Side-chain replacements in a minibinder against a DinB-like protein

The target is a DinB-like domain-containing protein from the Terrabacteria group.

Target sequence: MELLGHLVDAEIVMSGRYRWTVSQDQPPLLGYDQDQWVARLRHNDDQPGELLAVFTALRAANLLLWQRTSADDRERVAMHAERGPESYGLMFRMLAGHDRFHLDQMLTTLRELRAAR

The site is a largely helical surface, rich in leucine and interspersed with arginines and aspartates. Our 65-residue, three-helix binder lays its first helix across it, while the second meets the target's C-terminal helix.

Starting binder sequence: NNLYIIKLGNVVMLLLILLGSKDEKLREIGEEFADEIMEVKENVDDEDEMYKRYYEIFEKYKKYV

Backbone model:
Amino acid sequence: MELLGHLVDAEIVMSGRYRWTVSQDQPPLLGYDQDQWVARLRHNDDQPGELLAVFTALRAANLLLWQRTSADDRERVAMHAERGPESYGLMFRMLAGHDRFHLDQMLTTLRELRAAR
Amino acid sequence: NNLYIIKLGNVVMLLLILLGSKDEKLREIGEEFADEIMEVKENVDDEDEMYKRYYEIFEKYKKYV
Repeated sequence: MELLGHLVDAEIVMSGRYRWTVSQDQPPLLGYDQDQWVARLRHNDDQPGELLAVFTALRAANLLLWQRTSADDRERVAMHAERGPESYGLMFRMLAGHDRFHLDQMLTTLRELRAAR
Repeated sequence: NNLYIIKLGNVVMLLLILLGSKDEKLREIGEEFADEIMEVKENVDDEDEMYKRYYEIFEKYKKYV
């Protein structure tokens, strides 16, 4: 359940970042404490279907935005205080990499659990 | 670019829900889902087709949630 809530929270944060970066000139990137978000914002563990519905809607909204934005929009940047500029296009590619990482991790874990039986 | 890579997050979410369920029947269904994903990963070389196949499998299993 902690990973499920984290995925929803990450999608929420990135939804805001995408929108600010394409609509404002070099907006600040607000950081967040992932561990404190997991600890303090815990979603109701008894409602995984609702977390899936929220995630699905957010991802759909972000996809609609991506599809309507131009190549020039993808070069727009937001400003991290320490790391400097991060582009809208990079943010989106990093999200895809994050999804691939989690899929690979779960499949590896499943294979390991099966081998231990 | 292929829309299906963006939908990979849905696949991850559903797999996590099923494999982590307190219901043994849903966990077994989650293992069937994972097996279909692994089959595609091992046998489909084209990434765009691979992600399309992942999403098709997701649609098949979405009904259990």

All the structures and binding outcomes here are computed, and none has been measured. Each trial modifies the best design so far, which we call the reference.

1. Replacing binder Gly20 with Glu improves predicted binding relative to the starting design. The glycine, in helix 1, has no stable partner, and the glutamate only grazes target Met1. So little contact hardly explains the gain, which may instead reflect glutamate's greater helix propensity. Glu20 is carried forward.

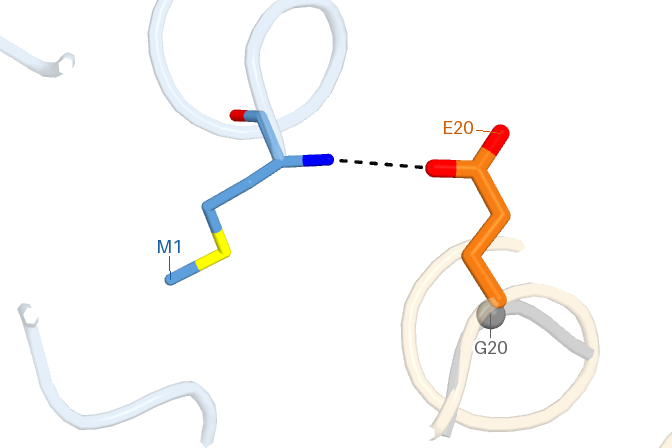
Gly20 to Glu beside target Met1, with the old residue in gray, the new one in orange and the target in blue. The close-ups each come from a single predicted structure, whose polar contacts are dashed; the description keeps to bonds found in a majority of the models.

2. Consider binder Leu3 to Glu together with Tyr54 to Trp. Predicted affinity rises above that of the reference. Glu3 rests against target Leu63, as the leucine did. In helix 3, the larger ring of Trp54 keeps the contact with target Leu103 and also reaches Arg100. Binder Ile6 and Lys7 pick up target Trp66 and Leu63, respectively, although binder Lys41 now lies near the like charge of target Arg100. Broader packing plausibly helps, but we cannot credit either replacement alone. Both enter the reference.

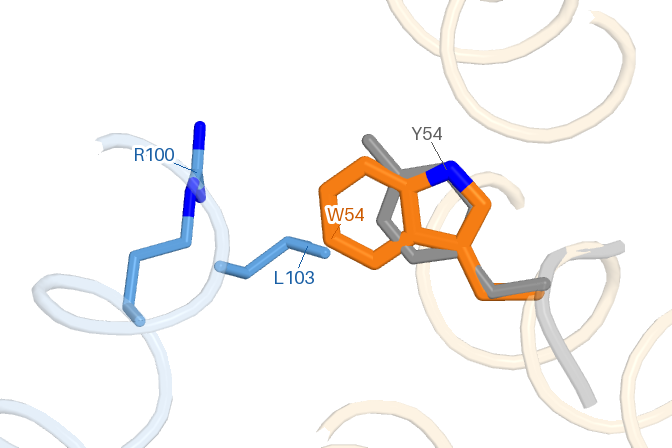
Tyr54 to Trp, with target Arg100 and Leu103.

3. Asn1 to Gln in the binder produces looser predicted binding than the reference. The terminal asparagine has no lasting contact, whereas glutamine lies against target Trp66 and hydrogen-bonds to it. Binder Ile6 loses that same tryptophan, so we may be trading useful hydrophobic packing for a polar bond at a mobile chain end. Asn1 stays.

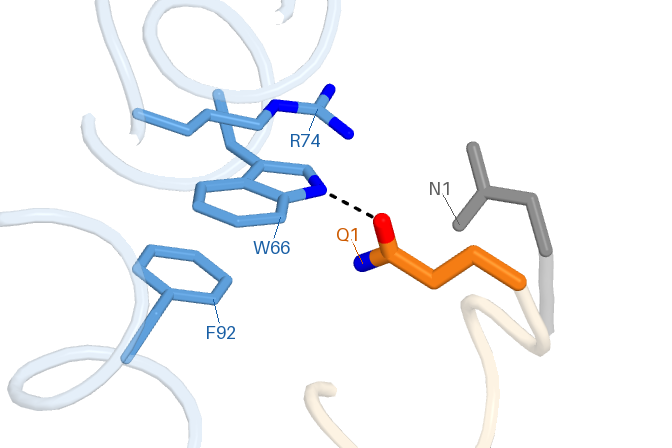
Asn1 to Gln, with target Trp66, Arg74 and Phe92.

4. With Ile6 to Gln and Met13 to Phe, both in helix 1, the binder is predicted to hold the target less firmly. Gln6 stays against target Arg59 and bonds to the backbone of Ala60, but gives up the backbone hydrogen bond to Arg59 and the packing with Leu63 and Trp66. Phe13 retains methionine's target neighbours, Leu4, Leu7, Leu52 and Phe55, and adds Val8 and Leu51. Binder Ile17 and Val65 both lose target Leu52. This trial alone cannot apportion the loss, and the pair is dropped.

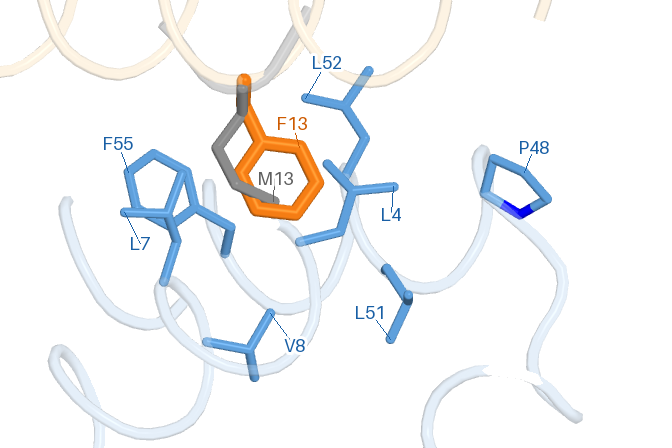
Met13 to Phe among target Leu4, Leu7, Val8, Pro48, Leu51, Leu52 and Phe55.

5. Should binder Met13 to Arg be adopted, the target is expected to be held more weakly. Arginine keeps target Leu4 and Phe55 and forms a salt bridge with Asp99, but loses Leu7 and Leu52 and brings its charge close to Arg59. The backbone bond to that target arginine also shifts from binder Ile6 to Ile5. The salt bridge probably cannot pay for placing a charge in so greasy a pocket. The reference stands.

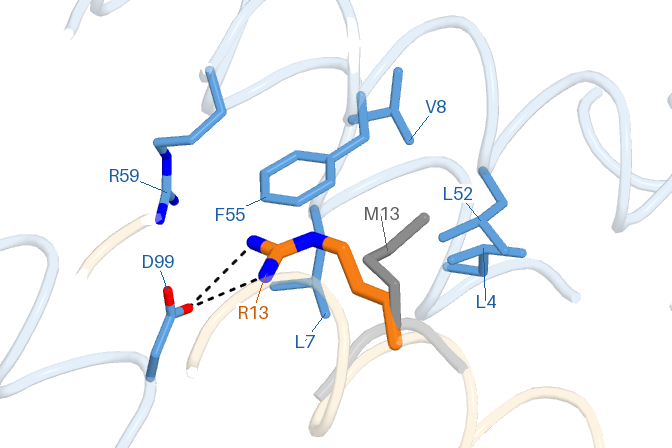
Met13 to Arg, with target residues including Leu4, Phe55, Arg59 and Asp99.

6. Replacing binder Leu14 with Phe weakens predicted binding relative to the reference. This helix 1 leucine just brushes target Leu52, and the ring finds no stable partner. Binder Ile6, Lys7 and Val65 also lose target Trp66, Leu63 and Leu52, respectively, suggesting that the extra bulk disturbs how the binder sits. We keep Leu14.

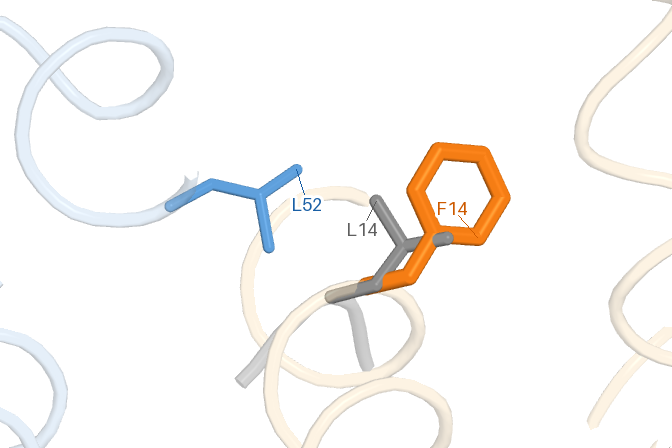
Leu14 to Phe, with target Leu52.

7. Consider Asp35 to Phe in the binder's second helix. Computed affinity falls. Aspartate forms a salt bridge with target Arg114, and phenylalanine puts no lasting contact in its place. Binder Glu31 also loses its bridge to target Arg117, though binder Met38 gains target Leu110. This arginine-rich end of the site seems to prefer a complementary charge, and Asp35 remains.

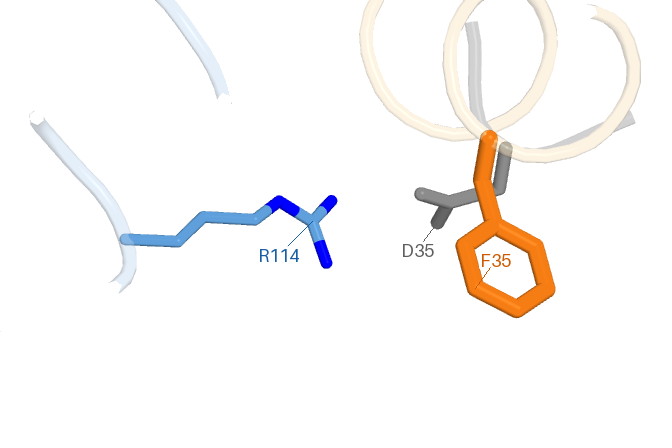
Asp35 to Phe, with target Arg114.

8. Met13 to Phe in the binder, now on its own, produces tighter predicted binding than the reference. The ring again adds target Val8 and Leu51 to Leu4, Leu7, Leu52 and Phe55, and binder Asn10 settles against target Thr56. A rigid aromatic side chain apparently fills this hydrophobic pocket better than flexible methionine. That points to Gln6 as the liability in trial 4. Phe13 joins the reference.

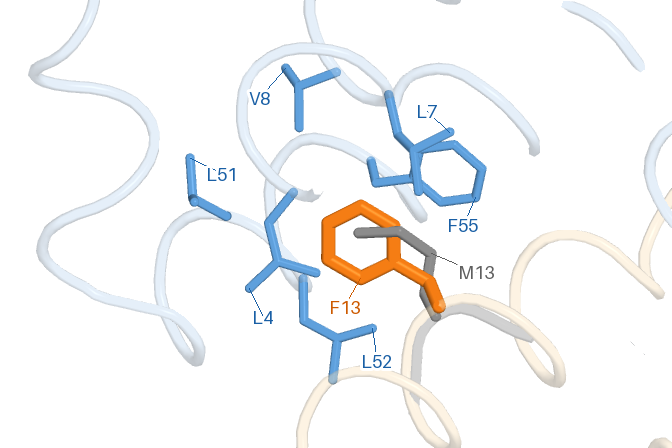
Met13 to Phe among target Leu4, Leu7, Val8, Leu51, Leu52 and Phe55.

9. With Asn10 to Pro, the modelled binder holds the target less firmly. Proline preserves the contact with target Thr56 and adds Phe55, while binder Val65 gains target Gly49 and binder Val12 loses target Asp99. The likelier cost is in the backbone: proline has no amide hydrogen to donate and fits poorly in the middle of helix 1. Asn10 is retained.

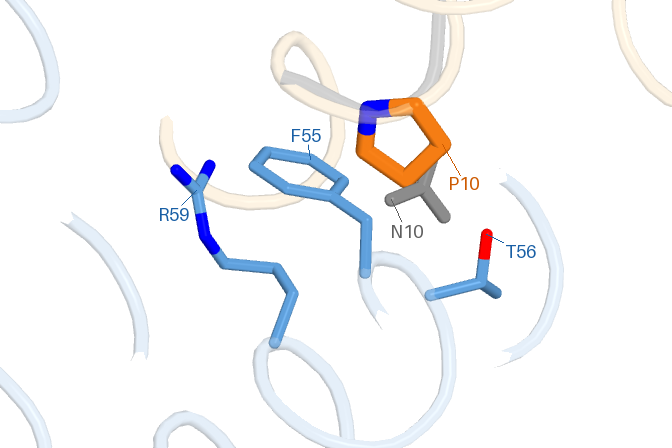
Asn10 to Pro, with target Phe55, Thr56 and Arg59.

10. Should binder Gly9 to Lys be adopted, the predicted hold on the target becomes far weaker. Glycine sits close enough to make a backbone hydrogen bond to target Asp99. Lysine loses that bond, although it lies along target Arg59, Leu95 and Asp99 and forms a salt bridge with Glu11. Nearby, binder Lys7, Asn10 and Val12 lose packing contacts. A long side chain here probably prevents helix 1 from seating closely, so Gly9 stays.

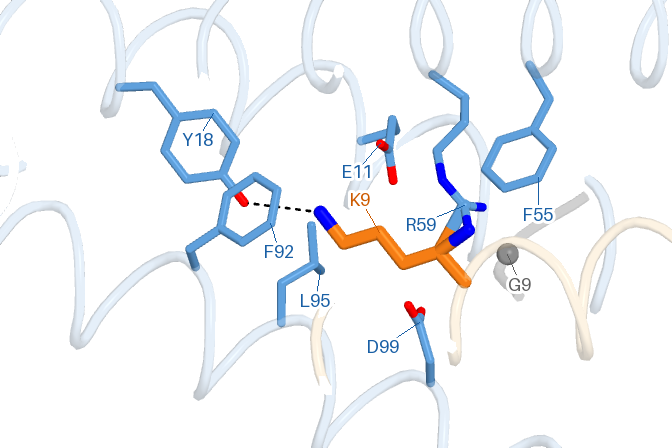
Gly9 to Lys, with target residues including Glu11, Arg59, Leu95 and Asp99.

11. Combining binder Gly9 to Pro with Ala34 to Val greatly weakens predicted binding. In the reference, Gly9 bonds to target Asp99, and Ala34 in helix 2 skims target Leu107 and Leu110. The variant cannot be placed reliably on the target, so we have no new contacts to interpret. Proline could distort helix 1 and branched valine could crowd helix 2, but their effects are not separated. Neither is kept.

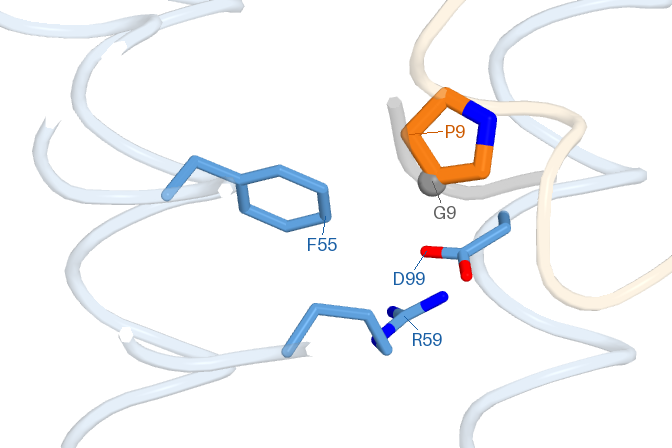
Gly9 to Pro, with target Phe55, Arg59 and Asp99.

12. Consider Phe58 to His in the binder's third helix. Predicted affinity is about the same as for the reference. Phenylalanine makes only glancing contact with target Leu52 and Thr56, and histidine makes none that persists. Binder Ile6, Asn10 and Val12 shed some packing without evident cost. Position 58 looks peripheral to the interface, and the reference keeps Phe58.

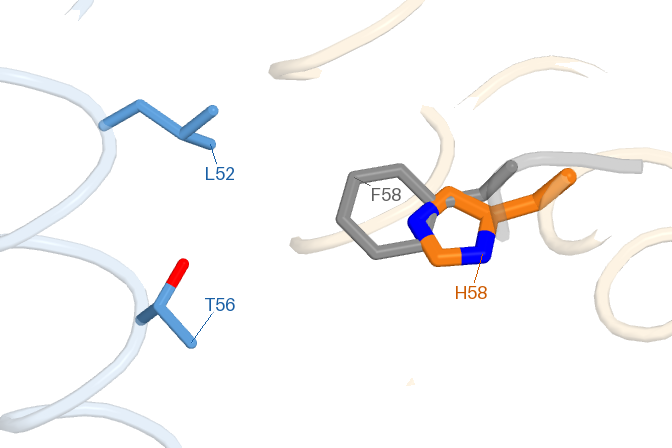
Phe58 to His, with target Leu52 and Thr56.

13. Glu31 to Leu in the binder's second helix produces looser computed binding. Glutamate lies against target Leu110 while its carboxylate pairs with Arg114 and Arg117. Leucine forfeits those salt bridges and scarcely reaches Leu110 or Arg114. A new contact between binder Ile37 and target Leu107 apparently does not compensate. As at position 35, the acid seems to matter, and it stays.

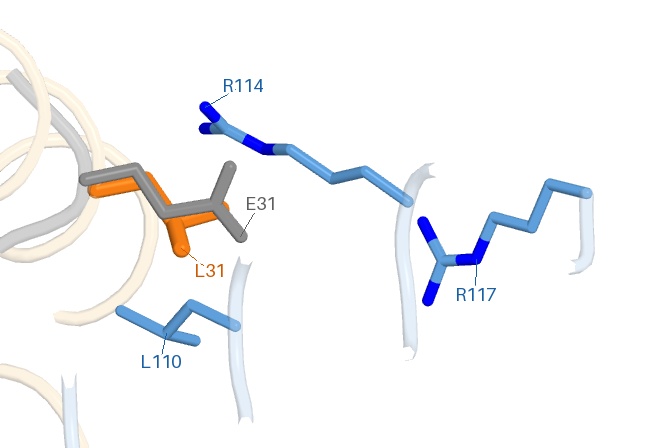
Glu31 to Leu, with target Leu110, Arg114 and Arg117.

14. With Glu20 to Ala and Glu42 to Ser, the binder is expected to grip the target less firmly. Ala20 loses the faint contact with target Met1, and Ser42, in helix 2, loses a salt bridge to target Arg111. Binder Ile6 and Val12 also slip from target Phe92 and Asp99, respectively. The salt bridge is the more obvious suspect, but neither replacement is isolated. Both glutamates remain.

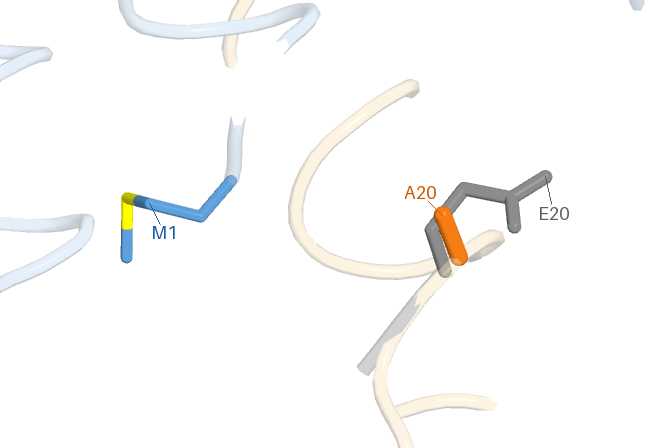
Glu20 to Ala, with target Met1.

15. Should binder Glu3 to Val and Tyr51 to Glu be adopted, the target is predicted to be held much more weakly. Valine has only a marginal contact with target Leu63, where Glu3 rested. In helix 3, Tyr51 hydrogen-bonds to target Arg100, but glutamate fails to engage it despite the complementary charge, perhaps for lack of reach. Binder Ile6 also loses target Trp66 and Phe92, and binder Lys7 loses target Leu63. Either replacement could be responsible, and both are dropped.

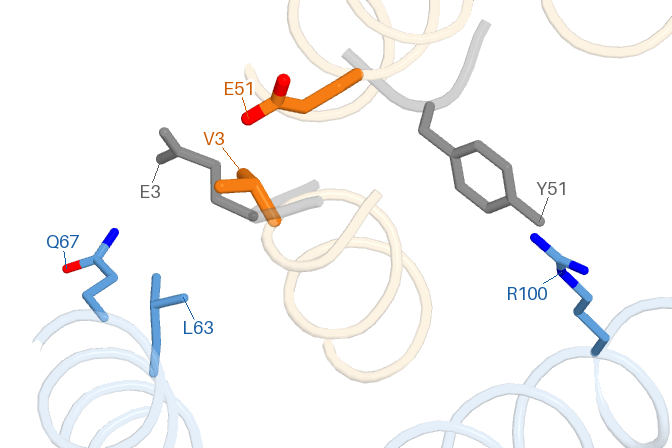
Glu3 to Val and Tyr51 to Glu, with target Leu63, Gln67 and Arg100.

16. Pairing binder Met50 to Leu with Lys52 to Glu sharply weakens predicted binding relative to the reference. In helix 3, Met50 merely grazes target Arg100 and leucine loses that touch, while position 52 has no stable target partner in either form. These local contacts do not explain so large a loss. The effect may be indirect, since binder Ile6 loses target Trp66 and Phe92 and cedes its backbone bond with target Arg59 to binder Ile5. The reference is unchanged.

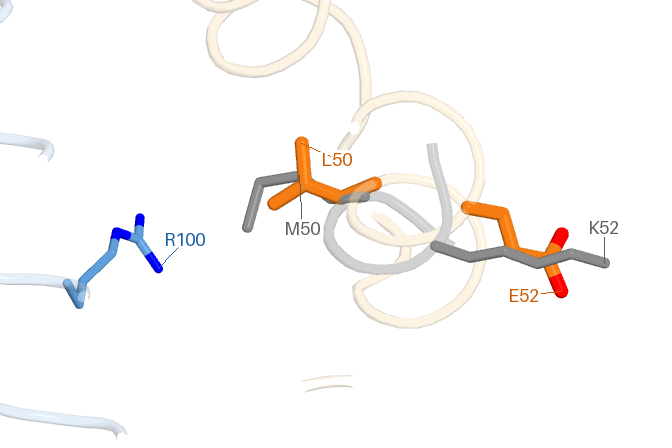
Met50 to Leu and Lys52 to Glu, with target Arg100.

The best design overall is that of trial 8, carrying Leu3 to Glu, Met13 to Phe, Gly20 to Glu and Tyr54 to Trp. Its predicted binding is far better than that of the starting design, and its interface is modelled with confidence.

Final binder sequence: NNEYIIKLGNVVFLLLILLESKDEKLREIGEEFADEIMEVKENVDDEDEMYKRWYEIFEKYKKYV

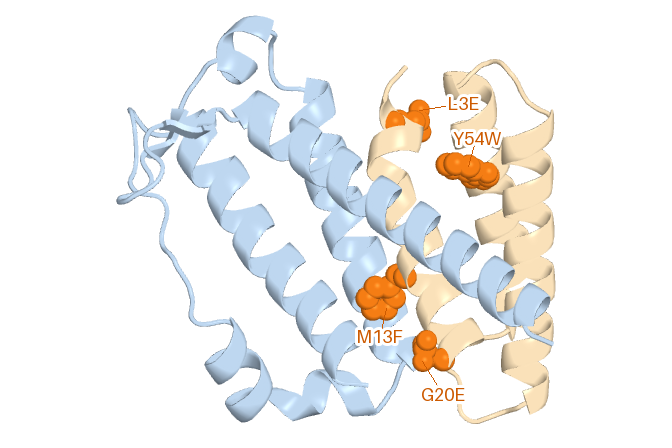
The final complex, with the target in pale blue, the binder in pale orange and the side chains that differ from the start as orange spheres.

For this target, the predictions favor a closely seated, largely hydrophobic first helix. Binder Phe13 fills the pocket lined by target Leu4, Leu7, Val8, Leu51, Leu52 and Phe55, and binder Ile6 spans target Arg59, Leu63, Trp66 and Phe92. Between them, binder Gly9 appears to allow a close approach to target Asp99. Binder Val12, Leu15, Leu16 and Ile17 extend this face, though they are untested.

On helix 2, the predictions favor acids at 31 and 35, and probably 42, facing target Arg114, Arg117 and Arg111. On helix 3, they favor the aromatic Tyr51 and Trp54 beside target Arg100, with the caveat that the evidence comes from paired replacements. At the binder's edge, position 20 does better with glutamate than with glycine.

The things to avoid in the binder are a positive charge at 13, a polar residue at 6, bulk at 9 or extra bulk at 14, proline within helix 1 and hydrophobic replacements for the helix 2 acids. Positions 50 to 52 deserve caution even where they hardly meet the target. A new hydrogen bond or salt bridge is no guarantee of better predicted binding when it displaces existing packing.